The target is a glycosyltransferase subfamily 4-like N-terminal domain-containing protein from Pyrococcus furiosus, possibly a single domain of it: MDLAILSSYGLNSDGGGVKVYTQNLVKALQKRGIRLFLLIRKGEPTEVEEKLSKNQVFYVIKATRRLNKLKPKFVLSQGGWFTVIPTMIYKMLHPKAKIIHLYHTHCDPPKSVKQKIARNPSSHHL

The starting binder is a nanobody of 116 residues: EVQLVESGGGLVQAGGSLRLFCAASGFLSDDHVVAWLRQAPGKRREWVALILSFGITDYADSVKDRFTISRDNAKNTVSLQMNSLKPEDTAIYFCARFLSGFGLLWGQGTQVTVSS

The predicted pose of the binder on its target:
Amino acid sequence: MDLAILSSYGLNSDGGGVKVYTQNLVKALQKRGIRLFLLIRKGEPTEVEEKLSKNQVFYVIKATRRLNKLKPKFVLSQGGWFTVIPTMIYKMLHPKAKIIHLYHTHCDPPKSVKQKIARNPSSHHL
Amino acid sequence: EVQLVESGGGLVQAGGSLRLFCAASGFLSDDHVVAWLRQAPGKRREWVALILSFGITDYADSVKDRFTISRDNAKNTVSLQMNSLKPEDTAIYFCARFLSGFGLLWGQGTQVTVSS
């Protein structure tokens, strides 16, 4: 497994621009032969997607367990705290894994992220 | 800046109990998850326990029914009650606190040693 993507939404879009971006990213990576799997909160499962839970708290529990089974080389967190937490736990357990955080559209980045990144340099953005 | 300090480690005989504490020095922010991890000498780090919003918990199979994670919001502490300790539980125990989905703090760990 090369890449796991943690997201609220899967590849089936209801017309939103963020969902179209995810579709295009996944298509581009698959064309490059990247083996990927999506762990989603909402949408229908597919051959490359698993729906873990609509509930953010249960999503964290299930994603944490699922990442440890998949053992991806890369993890992309695309969403709020519920995608970042399982990713960071996975990084702590598998230090060789690479993590990528995609911020959603927001006016300003959260101050706590900047503060924590400076204090814990093992977390990296690509 | 915020630091995490783990405490409560020590030497205990097999079958005994210890309680670990995870405290933040300085600022508090919203945190949705606190995790305990451990690392034995020469072994990979492993997940031990989680506590999430509203007190929902989960445990590694190896510690289930022996360890209990709990949160005291008034004191902004998380504890790990460890009962029926075994020599295999010997490790450095780390507390990790996750803030609003973007921040991660962990401490330097506290040593737990379980003798036969």
């Amino acid at each position: 497994m090369d890449l796991a993507i943690l997201s609220s939404y899967g590849l089936n879009s209801d017309g939103g621009g963020v969902k179209v971006y995810t579709q295009n990213l996944v298509k581009a990576l698959q064309k490059r032969g990247i083996r990927l799997f999506l762990l989603i909160r909402k949408g229908e499962p597919t051959e490359v997607e698993e729906k873990l839970s609509k509930n953010q708290v249960f999503y964290v529990i299930k994603a944490t367990r699922r990442l440890n089974k998949l053992k991806p080389k890369f993890v992309l967190s695309q969403g709020g705290w519920f995608t970042v937490i399982p990713t960071m736990i996975y990084k702590m357990l598998h230090p060789k894994a690479k993590i990528i955080h995609l911020y959603h559209t927001h006016c300003d980045p959260p101050k706590s992220v900047k503060q924590k990144i400076a204090r814990n340099p093992s977390s990296h953005h690509l | 800046e915020v630091q995490l300090v783990e405490s409560g480690g020590g030497l205990v005989q097999a079958g005994g109990s210890l309680r670990l504490f995870c405290a933040a020095s300085g600022f508090l922010s919203d945190d949705h998850v606190v995790a305990w991890l451990r690392q034995a000498p020469g072994k990979r780090r492993e997940w031990v326990a989680l506590i999430l919003s509203f007190g929902i918990t989960d445990y590694a199979d190896s510690v289930k029914d022996r360890f209990t994670i709990s949160r005291d919001n008034a004191k902004n502490t998380v504890s790990l009650q460890m009962n029926s300790l075994k020599p295999e539980d010997t490790a450095i125990y780390f507390c990790a606190r996750f803030l609003s989905g973007f921040g991660l703090l962990w401490g330097q760990g506290t040593q737990v040693t379980v003798s036969s």

The site is a largely helical, hydrophobic surface. Target V57, V60 and I61 meet the binder's CDR2, with the charged target R65 nearby. Target W81, I85, M88, I89, M92 and L93 meet CDR1, CDR3 and the framework.

Numbering runs sequentially along each chain and follows no antibody scheme. Each mutant is compared with the parent, the best design so far. Every structure and outcome here reflects a computed view of the interface, and none is a laboratory measurement.

We first change the binder by D to N at position 58, in CDR2. D58 rests against target I61 and forms a salt bridge with target R65. What follows is a predicted impairment of binding, and the parent stays. The mutant cannot be placed reliably on the target. Asparagine keeps roughly the shape of aspartate without its charge, so the lost attraction to R65 is the likely cause.

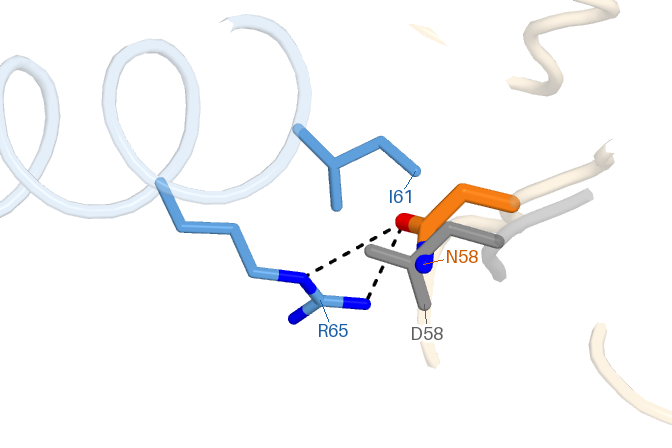
D to N at position 58, with the old side chain gray, the new one orange, and target I61 and R65 blue. Here and below, any dashes link polar atoms that lie close in one sampled model; the text goes by what most predictions agree on, which may be fewer bonds.

Next come three substitutions together: H to Y at position 32 in CDR1, L to F at position 52 in CDR2, and L to V at position 104 in CDR3. H32 touches target W81, L52 covers target V57, V60 and I61, and L104 lies against target M92. Predicted binding rises, and all three are carried forward.

In a shifted pose, Y32 adds target I85 and F52 adds target W81, while V104 only grazes target M88 and M92. Binder F102 gains target V84, and binder I56 loses target F58. The larger rings plausibly cover more hydrophobic surface, but no single substitution can take the credit.

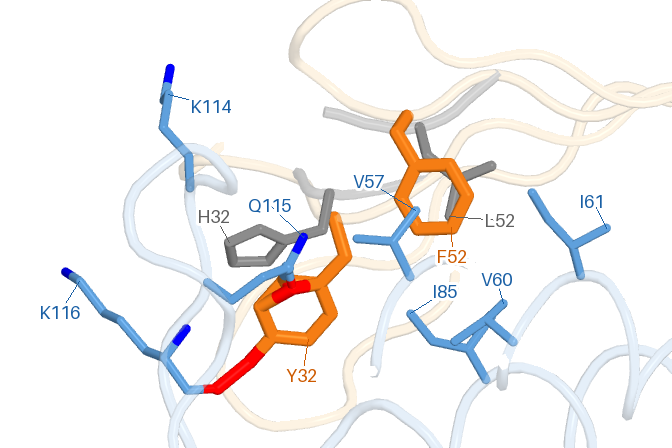
L to F at position 52 and H to Y at position 32, with the old binder laid onto the new pose, near target residues including V57, V60, I61 and I85.

Now take S to G at position 53, where the CDR2 serine has no lasting target contact. This mutant is likely on par with the parent and is not kept. The pose moves, but glycine finds no partner either, suggesting that the hydroxyl contributes little.

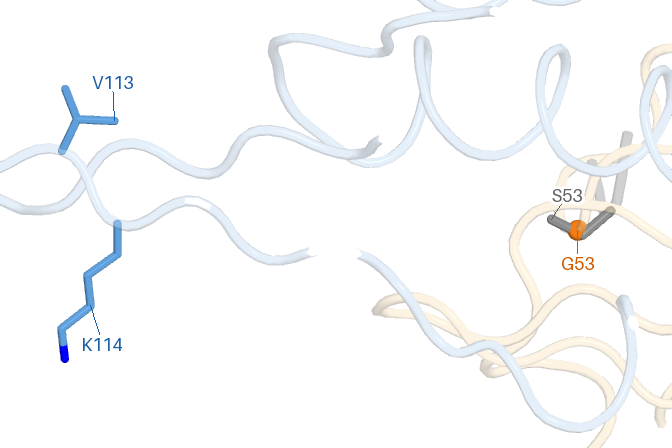
S to G at position 53, with target V113 and K114.

Consider D to Y at position 30 in CDR1, with L to K at position 50 and Y to F at position 59 in CDR2. Of the old residues, only Y59 steadily engages the target, through a backbone hydrogen bond to R65. Introduce all three and you get a large decline in predicted binding, so they are dropped.

No dependable pose emerges. Phenylalanine could still make a backbone hydrogen bond, and a lysine charge near hydrophobic surface may be costly, but the three effects cannot be separated.

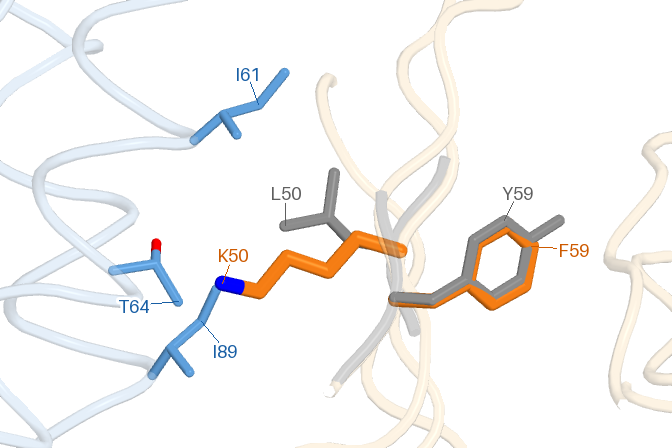
L to K at position 50 and Y to F at position 59, with the mutant laid onto the parent's pose beside target I61, T64 and I89.

In CDR3, we substitute S to G at position 100, where serine has no steady hold on the target. The modelled result is enhanced binding, and this mutant becomes the parent. G100 brushes target V113, and binder V104 now settles against target M88. Removing the serine may let the loop sit better, since the new residue itself touches so little.

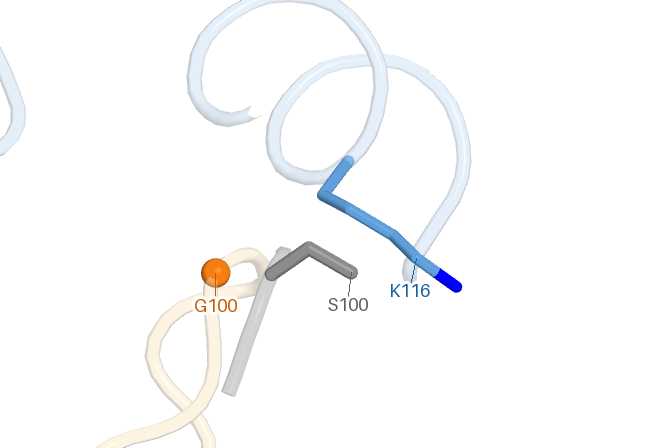
S to G at position 100, with target K116.

Next door is G to S at position 101, replacing a glycine with no regular target partner. Computed binding stays level, and the parent is retained. S101 lightly touches target V84 and K116, apparently too little to bring a net gain.

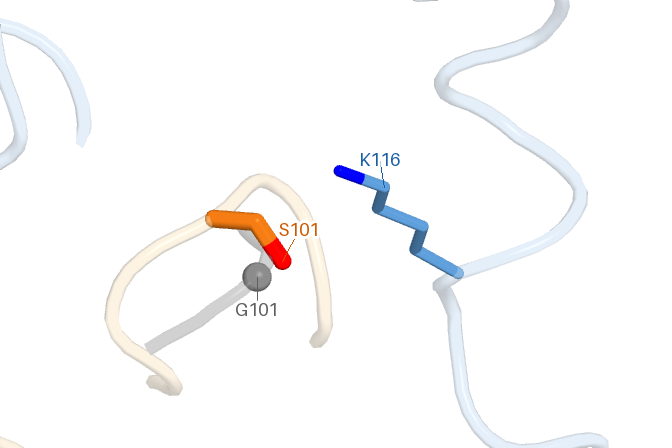
G to S at position 101, with the old binder laid onto the new pose near target K116.

Back in CDR2, try F to W at position 54, where the phenylalanine leans on target V57. The mutant is expected to bind about as well as the parent, so F54 stays. W54 keeps V57 and reaches target W81, but the pose shifts and binder R45 loses target L93. The gain and the loss may cancel.

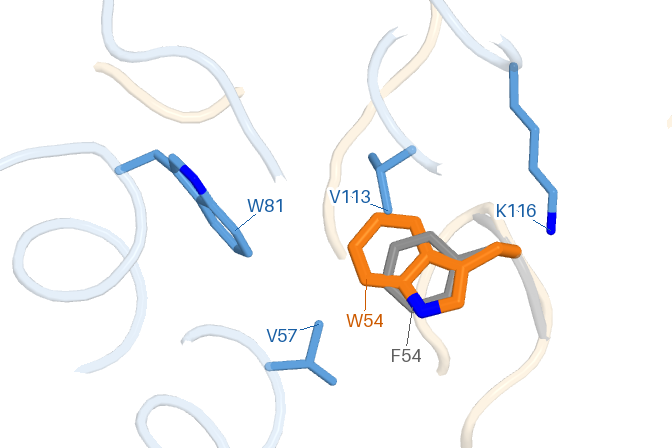
F to W at position 54, with the old binder laid onto the new pose beside target V57, W81, V113 and K116.

Binder G103 in CDR3 makes no consistent target contact. Introduce G to M at position 103 and you get a decline in predicted binding, leaving the parent in place. Methionine gains no steady contact, and in the altered pose binder Y32 loses target W81 and binder R45 loses target L93. This side chain seems to disturb packing elsewhere without offering any of its own.

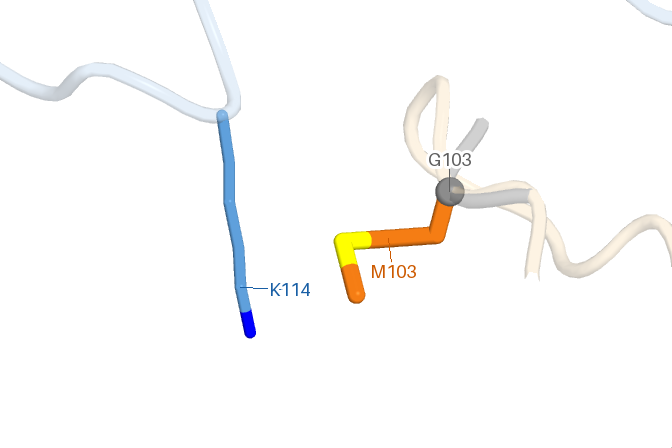
G to M at position 103, with the old binder laid onto the new pose near target K114.

We now change CDR3 by F to N at position 98. In the parent, the ring lies against target M88, I89 and M92. What follows is a severe predicted impairment, and the mutant is discarded. N98 only skims target I85, and as the binder moves, its R45 loses target L93 and its F52 loses target W81. A small polar amide is a poor match for methionine and isoleucine, and the wider losses suggest that the ring anchors the pose.

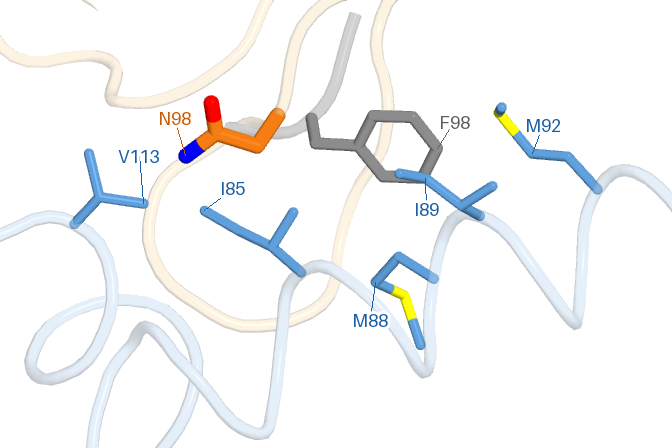
F to N at position 98, with target I85, M88, I89, M92 and V113.

Further along CDR3 is F to W at position 102, where the parent's ring touches target V84 and I117. Modelled binding holds level, and F102 is kept. In a shifted pose, W102 contacts target S77, V84, T87, M88, I99 and H101, and forms a hydrogen bond with H101. The contacts do not explain why this broader reach brings no benefit.

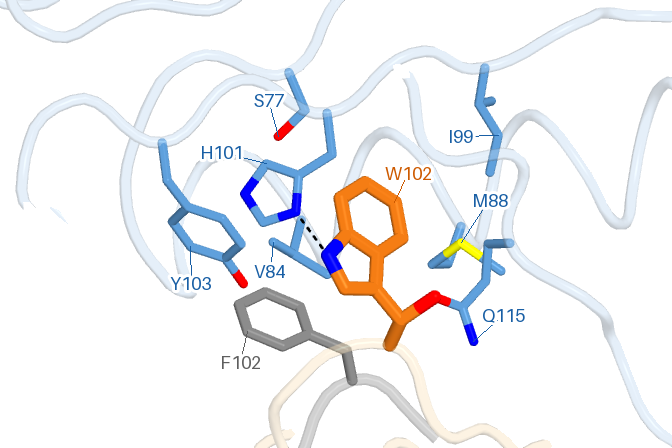
F to W at position 102, with the old binder laid onto the new pose among target residues including S77, V84, M88, I99 and H101.

With G to H at position 100, we replace the CDR3 glycine that brushes target V113. This mutant is likely a match for the parent and is not adopted. The pose changes, and histidine has no stable target contact. Because a bulky residue is tolerated, the earlier gain here may owe more to losing serine than to any special property of glycine.

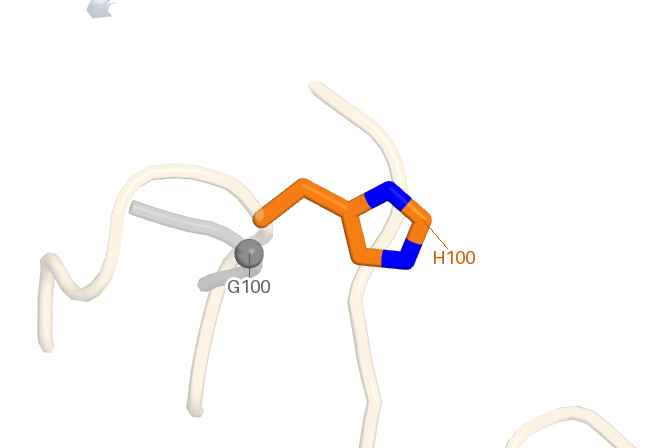
G to H at position 100, with the old binder laid onto the new pose and no target residue close enough to draw.

Binder L99, also in CDR3, has no persistent partner on the target. Introduce L to S at position 99 and you get an improvement in predicted binding, giving a new parent. The pose shifts, but S99 has no steady partner either, so direct contacts do not account for the result. A smaller, polar residue may help the loop present its neighbours.

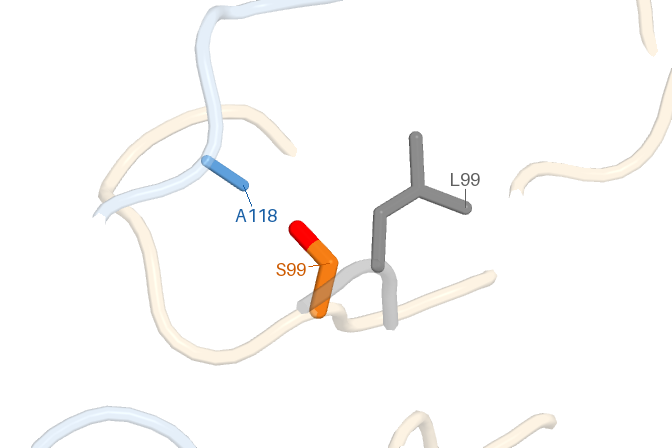
L to S at position 99, with target A118.

We return to G to S at position 101, whose glycine now lightly touches target V84, M88 and A118. The computed consequence is impaired binding, so glycine stays. The binder moves, and S101 holds none of those contacts. The same substitution was neutral in an earlier parent, which suggests that the loop now lies where a side chain is harder to accommodate.

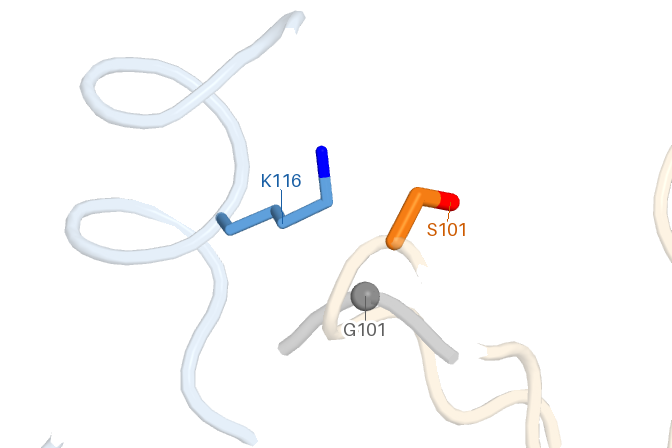
G to S at position 101, with the old binder laid onto the new pose and target K116 drawn.

Turn to CDR1 and L to V at position 28, where leucine does not regularly meet the target. Predicted binding stays level, and the parent is unchanged. Despite a shift in pose, valine is equally unengaged, so the choice between these side chains seems to matter little.

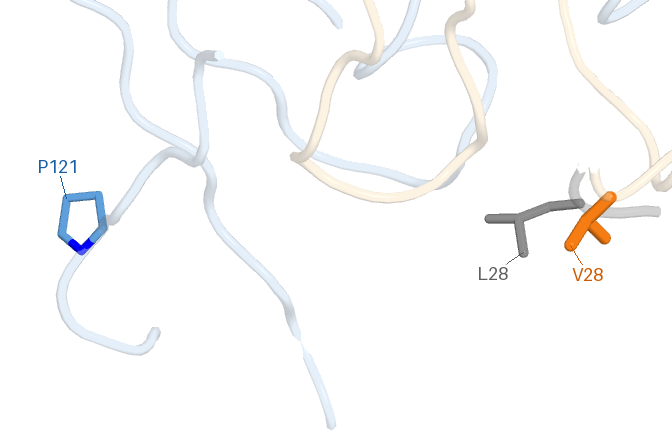
L to V at position 28, with target P121.

Also in CDR1 is V to T at position 34, another residue without a steady target contact. This is likely a poorer binder than the parent and is set aside. T34 finds no partner, the pose shifts, and binder F102 loses its contact with target H101. This position usually faces the nanobody's core, where exchanging a methyl for a hydroxyl could unsettle the support for the loops.

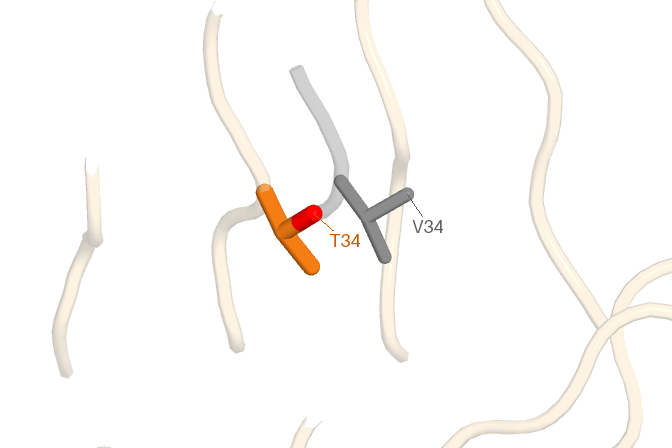
V to T at position 34, with no target residue close enough to draw.

In CDR3, binder G103 still lacks a consistent target contact. Introduce G to E at position 103 and you get no appreciable shift in predicted binding, so the parent stands. Glutamate makes no lasting contact, and binder F52 loses target W81 as the pose moves. Glycine is evidently not essential here, and the contacts leave it unclear why methionine, in an earlier parent, fares worse.

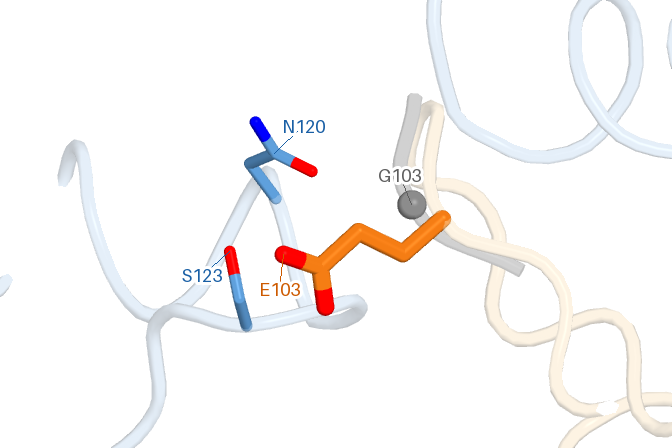
G to E at position 103, with target N120 and S123.

The best design overall carries H to Y at position 32, L to F at 52, L to S at 99, S to G at 100 and L to V at 104. It is predicted to bind far better than the starting nanobody, with moderate confidence in the modelled interface.

Its sequence is: EVQLVESGGGLVQAGGSLRLFCAASGFLSDDYVVAWLRQAPGKRREWVALIFSFGITDYADSVKDRFTISRDNAKNTVSLQMNSLKPEDTAIYFCARFSGGFGVLWGQGTQVTVSS

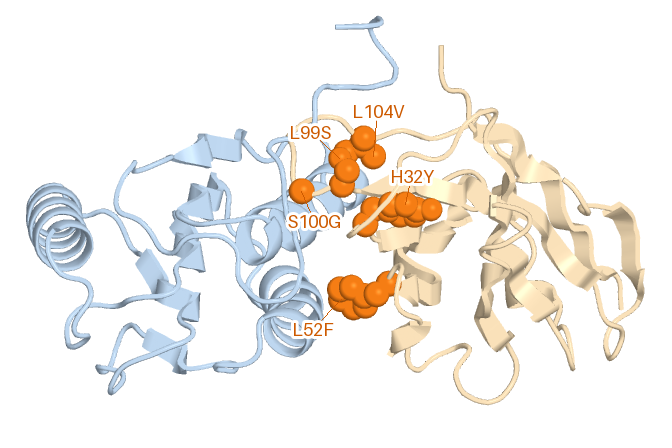
The whole final complex, with the target pale blue, the binder pale orange, and the side chains that differ from the start as orange spheres.

Against this target, the predictions favor broad hydrophobic coverage. Binder F98 supplies an aromatic ring against target I85, M88, I89 and M92, supported by nonpolar V33, L37, V104 and W106 on the binder. Binder F52 spans target V57, V60, I61 and W81, while binder F54 and I56 also meet V57. Binder F102 rests on target H101 and Y103.

They also favor negative charge beside target R65, which forms salt bridges with binder D58 and D61 and a hydrogen bond with the backbone of binder Y59. In the framework, W47 lies against target R65 and L93, and R45 hydrogen-bonds to the backbone of target M92.

In CDR3, the modelled preference is for serine over leucine at 99, glycine or histidine at 100, and glycine at 101. Enlarging binder F54 or F102 to tryptophan brings no predicted gain. The changes to avoid are neutralizing binder D58, replacing F98 with a small polar residue, making V34 polar, placing methionine at 103, and combining Y30, K50 and F59.